# Redesigning a minibinder against a DUF4625 protein

The target is a DUF4625 domain-containing protein from a Chitinophagaceae bacterium.

Target sequence: MKRITSLSIAALLSCAACTKHPGDALEPATAEATLVFAQPLAGAVYQRGDSVRIAATAIAPATIHGYDVEIHAVGDTTRLFYTHVHDHNDTLLVRQAWADTLSTARNLEVQVTLVLDHEGTQLKRSVAFRSE

Starting binder sequence: NEELDEIEDIAKRIINIIARILLRYLKRRRRRSGGESARRARIIVYSILIALYAIYYAIADILDELRQQQQ

This is the structural model for those sequences.
Amino acid sequence: MKRITSLSIAALLSCAACTKHPGDALEPATAEATLVFAQPLAGAVYQRGDSVRIAATAIAPATIHGYDVEIHAVGDTTRLFYTHVHDHNDTLLVRQAWADTLSTARNLEVQVTLVLDHEGTQLKRSVAFRSE
Amino acid sequence: NEELDEIEDIAKRIINIIARILLRYLKRRRRRSGGESARRARIIVYSILIALYAIYYAIADILDELRQQQQ
């Protein structure tokens, strides 16, 4: 039996039965922040050996405290790429590059996590892409 | 390479200045205006900034291609 501290976070993420709209107070700070990927485009295909650019724009009403970038294969938690950037700004430009050193074709996911405050509030966004 | 780096830096600085001005305006409007008006203003400003940074990323990509041609 494993302990379930991650389920508190998963419960927030898996609020799938929630079709709530205006007036919901679940995540007001995350409702006012945005994170938009410019690269990779969803479903983009790269060749092994490419440098995969990760470009995203983050904007929040309060100072963002930094971000993480992670790449992993779909269905796998092993980090093929990871970095954390400390930066304090209302707008952050996420610009990273990952050298695709895979030996086999894989479906991949890049995830960017913004740190929105000192209390652990986060905003996560992911884009799926493929290495061939 | 030094000239292309300077162009990229200038483009980023210009967009960052615009972002600072617009976000300061939003912060003041949030304190003075009621919820729906402030929310619409936020959506508009965020859309403008996302578009501006997308233009910046396109510029940066072009500059990277030019750097490769120069070696």
């Amino acid at each position: 039996m494993k302990r379930i501290t991650s389920l508190s976070i998963a419960a927030l993420l898996s609020c799938a039965a929630c079709t709530k709209h205006p007036g919901d107070a679940l995540e007001p700070a995350t409702a006012e922040a945005t994170l938009v990927f410019a690269q990779p485009l969803a479903g983009a295909v790269y060749q092994r050996g490419d440098s995969v650019r990760i470009a995203a724009t983050a904007i929040a009403p309060a100072t963002i405290h930094g971000y993480d970038v992670e790449i992993h294969a779909v269905g796998d938690t092993t980090r093929l790429f990871y970095t954390h950037v400390h930066d304090h700004n209302d707008t952050l430009l996420v610009r990273q590059a990952w050298a695709d050193t895979l030996s086999t074709a894989r479906n991949l996911e890049v995830q960017v996590t913004l740190v929105l405050d000192h209390e652990g509030t986060q905003l996560k966004r992911s884009v799926a892409f493929r290495s061939e | 390479n030094e000239e292309l780096d300077e162009i990229e830096d200038i483009a980023k600085r210009i967009i960052n200045i615009i972002a600072r001005i617009l976000l300061r305006y939003l912060k003041r409007r949030r304190r003075r205006s009621g919820g729906e008006s402030a929310r619409r203003a936020r959506i508009i400003v965020y859309s403008i900034l996302i578009a501006l940074y997308a233009i910046y990323y396109a510029i940066a990509d072009i500059l990277d291609e030019l750097r490769q041609q120069q070696q």

Every structure and every change in binding described here is a prediction, not a measurement.

1. Problem: If L23F goes into the starting binder, our first reference, is the complex more or less stable? Solution: Far less stable, by prediction. Binder L23, on the first helix, rests against target I59, whereas the mutant cannot be placed on the target reliably. The larger, rigid ring may not fit where leucine does. L23 stays.

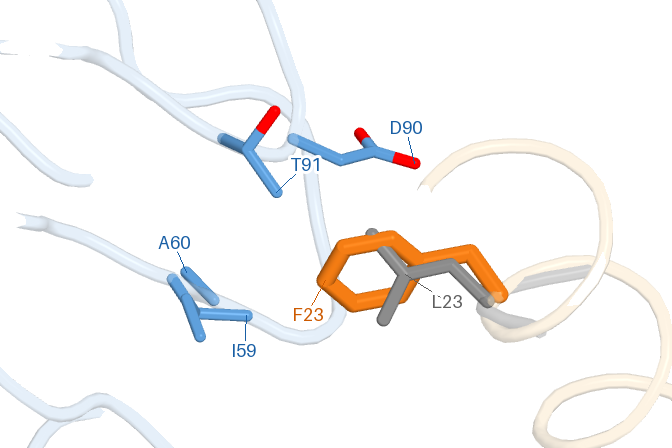
L23F laid onto the reference pose near target I59, A60, D90 and T91, with the old side chain gray, the new one orange and target residues blue. Each close-up shows one of several predicted models, with close polar atoms joined by dashes; the text counts only contacts that most of the models share.

2. Problem: What should we expect from R42I, on the binder's second helix? Solution: Expect much weaker binding. Binder R42 lies against target E32, which the shorter isoleucine only grazes. Elsewhere, binder Y57 trades a hydrogen bond to target T57 for one to the backbone of target V94. A long, positive side chain probably suits the acidic neighborhood of position 42, and the reference keeps its arginine.

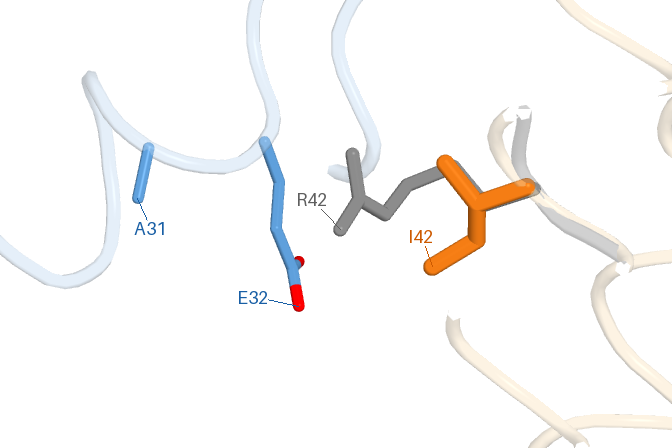
R42I beside target A31 and E32.

3. Problem: How would you describe the impact of R42A with Y57R? Solution: Strongly negative in the prediction, with no dependable bound structure. In the reference, binder R42 meets target E32, while binder Y57 covers target A38, A55, A56, L93 and R95 and hydrogen-bonds to target T57 and the A56 backbone. Alanine gives up reach and charge, and arginine brings a positive charge to a largely nonpolar patch beside target R95. Either could be responsible, and neither is kept.

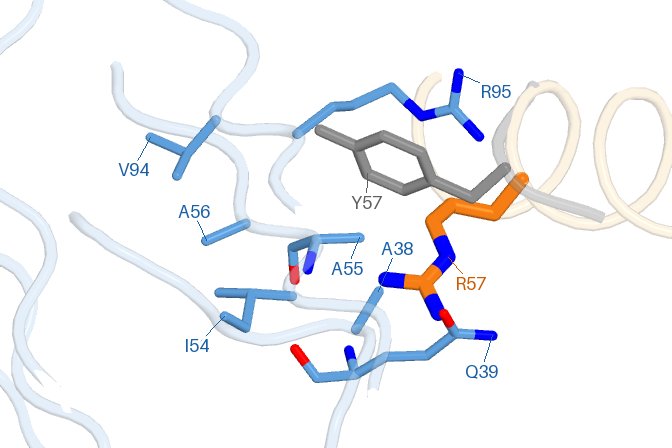
Y57R laid onto the reference pose, with target A38, A55, A56 and R95.

4. Problem: Are D61N and E65D together likely to harm binding? Solution: No, they are predicted to help. Binder N61 keeps the hydrogen bond to target Q39 and the packing against target R53, but gives up the salt bridge that D61 makes to R53. Binder D65 now pairs with that arginine, where E65 has no lasting contact, and binder Y57 loses its hydrogen bond to target T57. Moving the acidic partner one helical turn along may suit target R53, though neither substitution can be credited alone. This mutant becomes the reference.

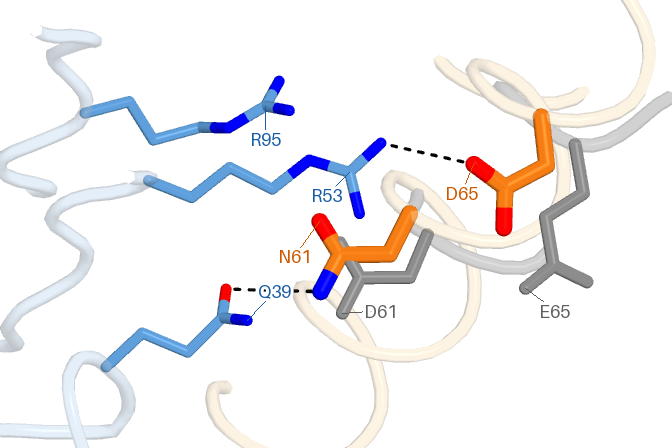
D61N and E65D with target Q39, R53 and R95.

5. Problem: With K12E and R42H in the binder, is the complex more or less stable? Solution: The modelled complex is far less stable, and its arrangement is uncertain. In the reference, binder K12 leans on target L93, and binder R42 touches target E32 and forms a salt bridge with target E27. Histidine is shorter and mostly neutral, so it probably serves those acids poorly, but the charge reversal at position 12 may also contribute. Both are dropped.

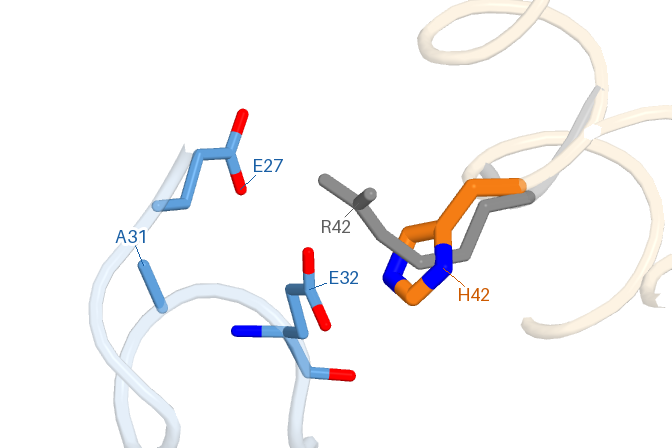
R42H laid onto the reference pose near target E27, A31 and E32.

6. Problem: What would you expect if Y53L and Y57F were applied? Solution: Much weaker predicted binding, with no trustworthy placement. Binder Y53 sits on target T57 and L93, and leucine offers less flat surface to cover them. Phenylalanine keeps the ring of binder Y57 but lacks a hydroxyl for the backbone of target A56. The two possible costs cannot be separated, and the reference stands.

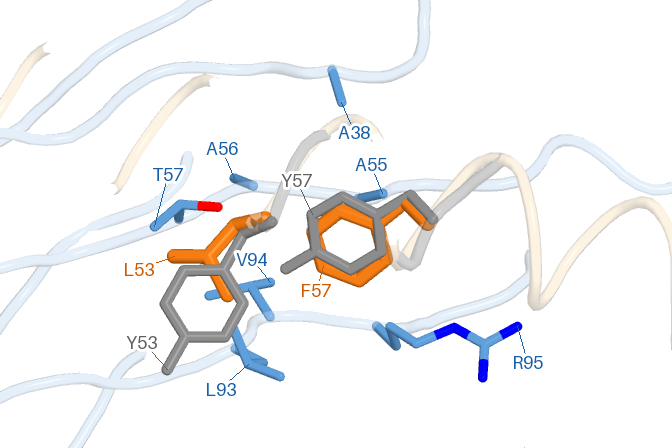
Y57F and Y53L laid onto the reference pose, with target A55, A56, T57 and L93.

7. Problem: What impact do Y46N and Y57R have on binding? Solution: A large negative one is predicted, and no convincing complex emerges. Binder Y46 lies across target T34 and I59 and hydrogen-bonds to the backbone of target E32, a span that asparagine is probably too short to cover. Arginine again brings charge to the patch under binder Y57. Both Y57R mutants fare badly, but each carries another substitution, so the blame is unsettled. Neither change is kept.

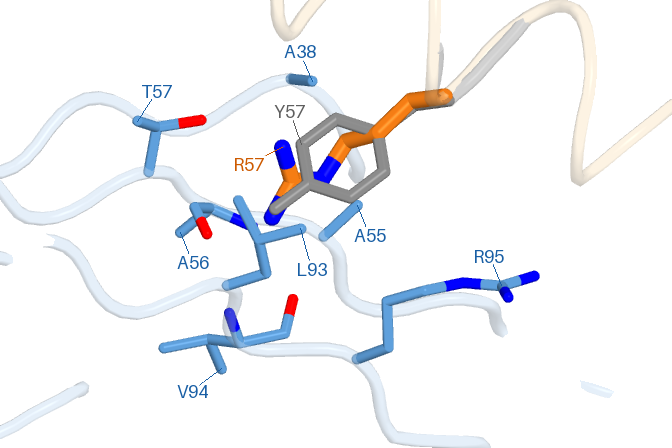
Y57R laid onto the reference pose among target A55, T57, L93 and R95.

8. Problem: Is the combination of E8Y, I50G and Y53F likely to be harmful? Solution: Yes, very harmful in the prediction. Binder Y8 merely rests on target R95, where E8 makes a salt bridge, and G50 loses the contact of I50 with target V36. The binder shifts, and F53 touches target I59 and T91 as well as T57 and L93. Binder K12 gains a salt bridge to target D87 and binder N16 reaches target N89 and T91, but binder R42 leaves target E32 and binder Y57 leaves target A38 and R95. The new contacts apparently do not repay the losses, and glycine may also loosen the helix. The reference is unchanged.

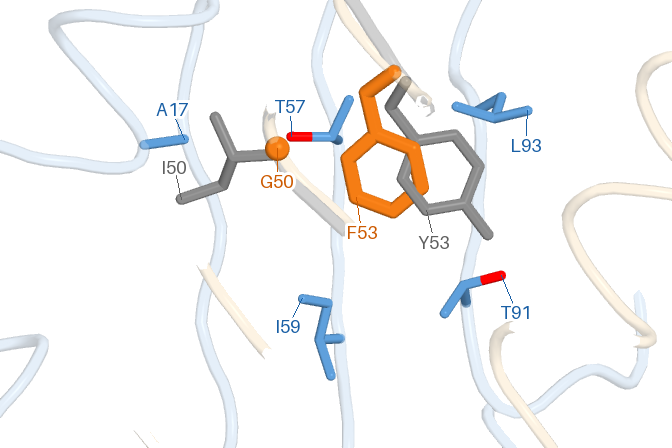
Y53F and I50G with target T57, I59, T91 and L93, the old binder laid onto the new pose.

9. Problem: If R42G, N61P and D65E go in, does the complex gain or lose stability? Solution: It is predicted to lose a great deal, and has no reliable structure. The substitutions disturb both ends of the second helix, where binder R42 engages target E27 and E32, binder N61 engages target Q39 and R53, and binder D65 pairs with that same R53. Glycine and proline also tend to destabilize helices, so the fold itself may suffer. None is carried forward.

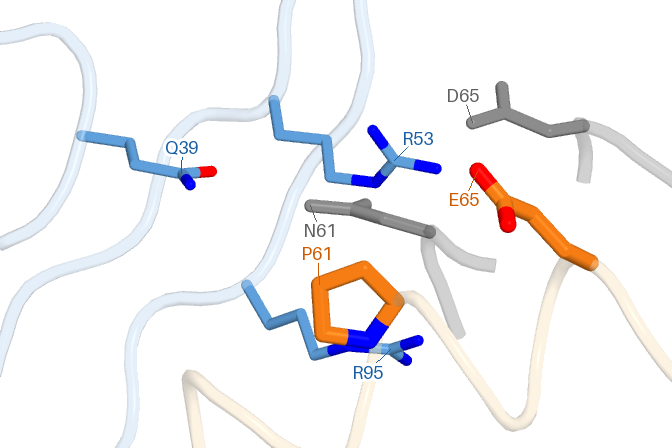
N61P and D65E near target Q39, R53 and R95.

10. Problem: What should we expect from L49I? Solution: Expect roughly unchanged binding. Both side chains lie against target I59. Binder Y53 gains contact with target T91, while binder Y46 loses its hydrogen bond to the backbone of target E32. Position 49 seems to accept either branching pattern at this size. The reference keeps L49.

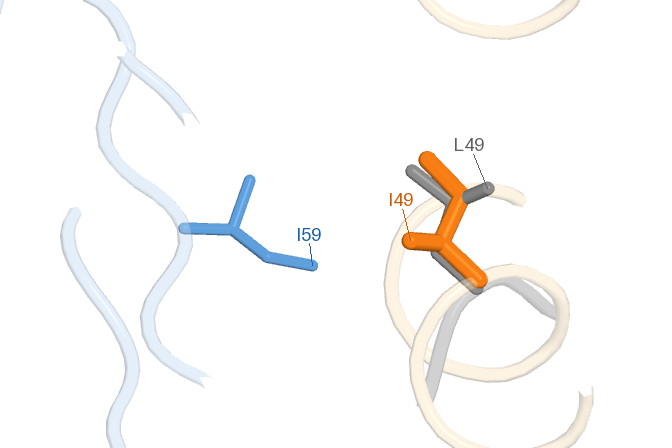
L49I next to target I59.

11. Problem: How would you describe the impact of R30A, I43E and Y57T? Solution: Negative, as modelled. Binder A30 loses the salt bridge from R30 to target E32, and position 43 has no lasting contact in either form. In place of the broad coverage of binder Y57, threonine only brushes target Q39, A55 and L93. The binder shifts, its K27 pairing with target D90, its N61 bonding to target R95 and its K12 leaving target L93. The lost salt bridge and thinner packing are both plausible causes. The reference holds.

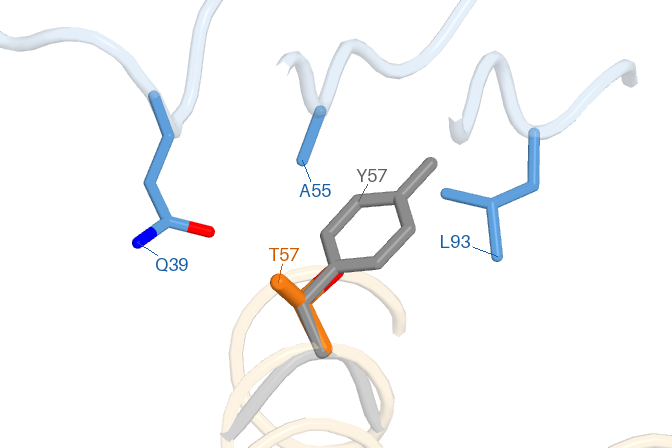
Y57T with target Q39, A55 and L93, the old binder laid onto the new pose.

12. Problem: Are K12R, I50S and Y56F likely to hurt binding? Solution: Yes, the predicted harm is large, and the binder finds no clear place on the target. In the reference, binder K12 and Y56 both touch target L93, and their replacements are chemically conservative. I50S puts a small polar group where isoleucine meets target V36, which makes it the leading suspect, though it is not isolated here. All three are discarded.

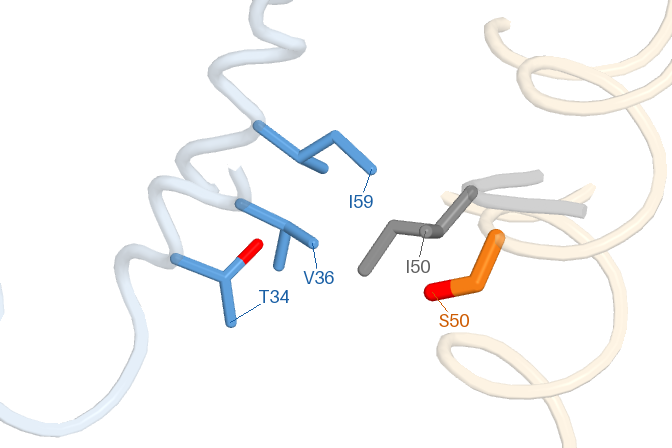
I50S near target T34, V36 and I59.

13. Problem: With I15V, L49I and Y57I, is the complex more or less stable? Solution: More stable, by prediction. Binder position 15 has no lasting target contact before or after, and I49 still meets target I59. Binder I57 keeps target A55 and L93 but gives up the tyrosine's other contacts, including its hydrogen bond. Binder K27 gains a salt bridge to target D90, binder I50 reaches target I59 and binder Y53 hydrogen-bonds to target T91, while binder K12 leaves target L93. Since L49I alone changes little, the gain probably involves the other substitutions; a compact hydrophobe at 57 may let the helices settle better. This mutant becomes the reference.

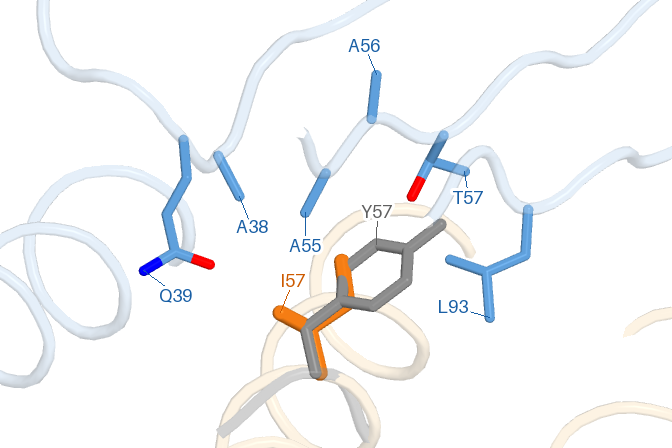
Y57I with target A38, A55, A56 and L93, the old binder laid onto the new pose.

14. Problem: What would you expect from Y46F with Y53K? Solution: Expect weaker binding. Binder F46 still covers target T34 and I59 but cannot hydrogen-bond to the backbone of target E32. Binder K53 still lies along target T57, T91 and L93 but loses the hydrogen bond to T91. Binder L23 gains contact with target T91, and the backbone of binder A60 bonds to target R95. With the packing largely preserved, one or both tyrosine hydroxyls probably matter. Both tyrosines stay.

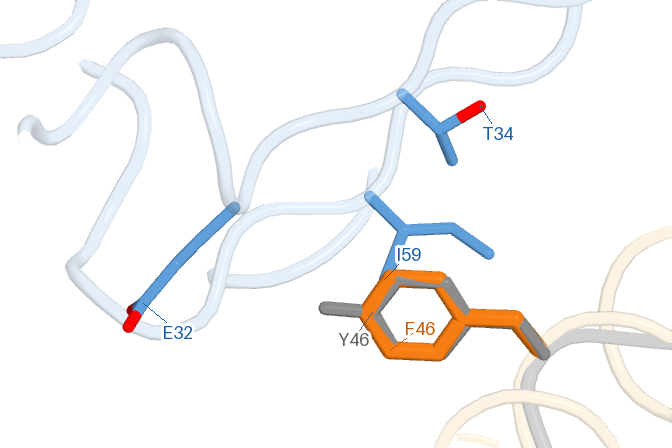
Y46F with target E32, T34 and I59, the old binder laid onto the new pose.

15. Problem: What is the impact of R39T and I50A? Solution: Strongly negative, as computed. Neither residue at binder position 39 holds a steady contact here. Binder I50 packs against target V36 and I59, whereas alanine only skims target T57 and I59. Binder Y46 also loses its bond to the backbone of target E32, although binder R20 picks up target N89 and D90. Glycine, serine and alanine at 50 all accompany large losses, always with other substitutions, which suggests a need for hydrophobic bulk. The reference stays.

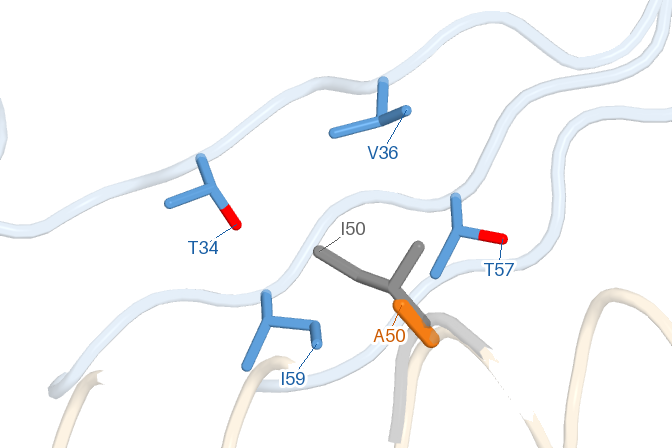
I50A among target T34, V36, T57 and I59.

16. Problem: Is L26Y likely to be harmful to binding? Solution: No, it is predicted to be beneficial. Binder L26 makes no lasting contact, but the longer tyrosine rests on target E32 and hydrogen-bonds to it. Binder K27 and Y46 both gain contact with target P61, and K27 also bonds to that proline's backbone. The ring appears to extend the interface at this edge. The mutant becomes the reference.

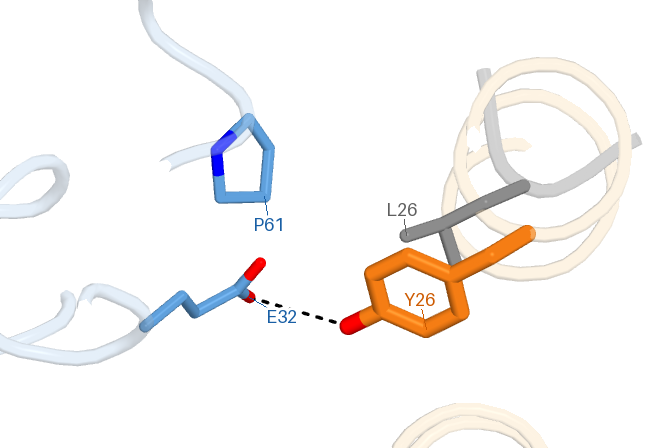
L26Y with target E32 and P61.

17. Problem: If Y26F goes into the binder, is the complex more or less stable? Solution: About equally stable in the prediction. Binder F26 loses the hydrogen bond to target E32 but still lies against it and also touches target P61, while binder Y46 gains packing on target E32. This suggests that the ring matters more than its hydroxyl at position 26. The reference keeps Y26.

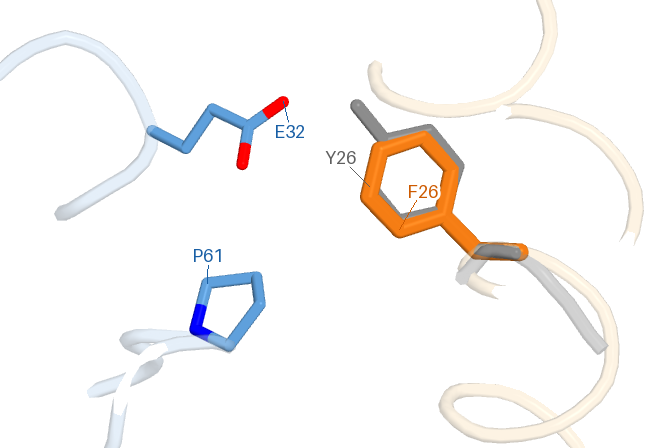
Y26F beside target E32 and P61.

18. Problem: What should we expect if E36D is applied? Solution: Expect binding to stay about the same. Neither acid at binder position 36 keeps contact with the target, so shortening the side chain while preserving its charge presumably changes little. E36 stays.

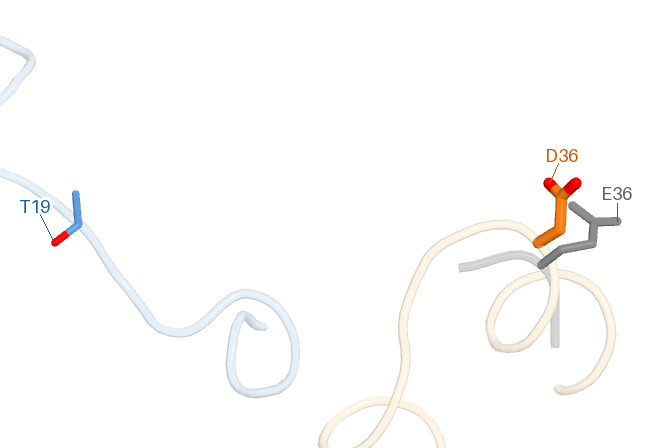
E36D with target T19.

19. Problem: How would you describe the impact of R20K, R42F and D64Y? Solution: Negative, by prediction. Binder K20 gains a hydrogen bond to target N89 and a salt bridge to target D90, where R20 has no steady partner. Binder F42 still touches target E32 but carries no charge. Binder Y64 rests on target R53 in place of the salt bridge from D64 to target R95, and binder N61 loses its hydrogen bonds to both arginines. Losing complementary charges may outweigh the lysine's new contacts. None of the three is kept.

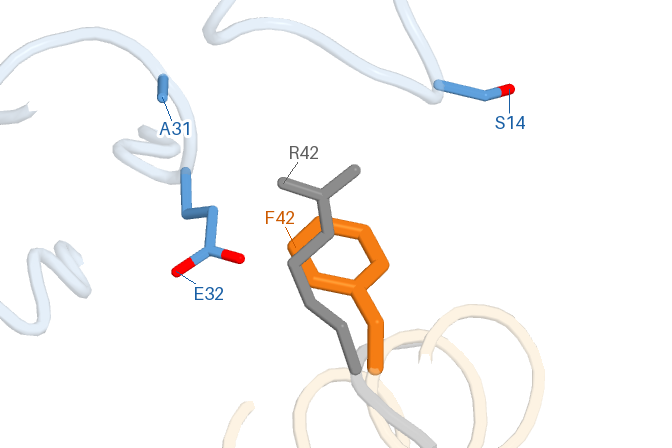
R42F near target S14, A31 and E32.

The best design overall is mutant 16, which carries I15V, L26Y, L49I, Y57I, D61N and E65D. It is predicted to bind far better than the starting binder, and its interface is modelled with confidence.

Final binder sequence: NEELDEIEDIAKRIVNIIARILLRYYKRRRRRSGGESARRARIIVYSIIIALYAIYIAIANILDDLRQQQQ

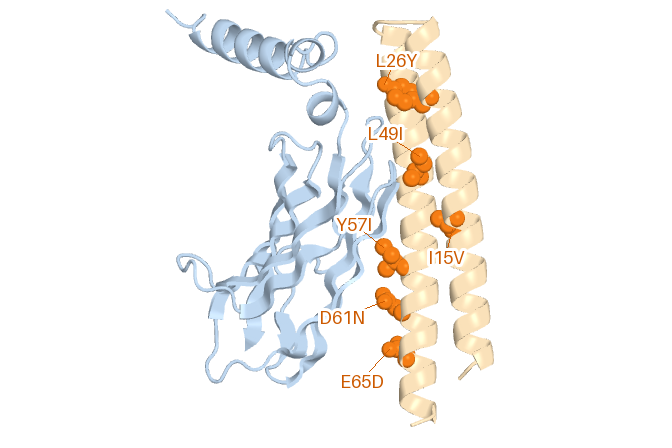
The whole final complex, with the target pale blue, the binder pale orange and the side chains that differ from the start as orange spheres.

Against this target, the predictions favor a hydrophobic center laid across the strands. Binder L23 and I49 meet target I59, binder I50 covers target V36, binder Y56 rests on target L93, and binder I57 fits against target A55 and L93. Position 49 takes leucine or isoleucine, and position 57 does not need an aromatic ring. Tyrosines are favored at binder 46 and 53, where they combine packing with hydrogen bonds to the target's E32 backbone and T91, respectively.

Around that center, the predictions favor complementary polar ends. At one, binder R30 and R42 flank target E32, binder K27 and R39 pair with target D90 and D24, and an aromatic ring at binder 26, tyrosine or phenylalanine, extends the contact. At the other, binder E8 and D64 pair with target R95, binder D65 pairs with target R53, and the binder's neutral N61 hydrogen-bonds to both arginines and to target Q39.

The clearest things to avoid are phenylalanine at binder 23 and isoleucine at 42, each of which causes a large predicted loss alone. With less certainty, because the evidence comes from combined substitutions, the predictions also disfavor the other tested replacements of R42, small residues at 50, arginine or threonine at 57, giving up the tyrosines at 46 and 53, and glycine or proline within the second helix.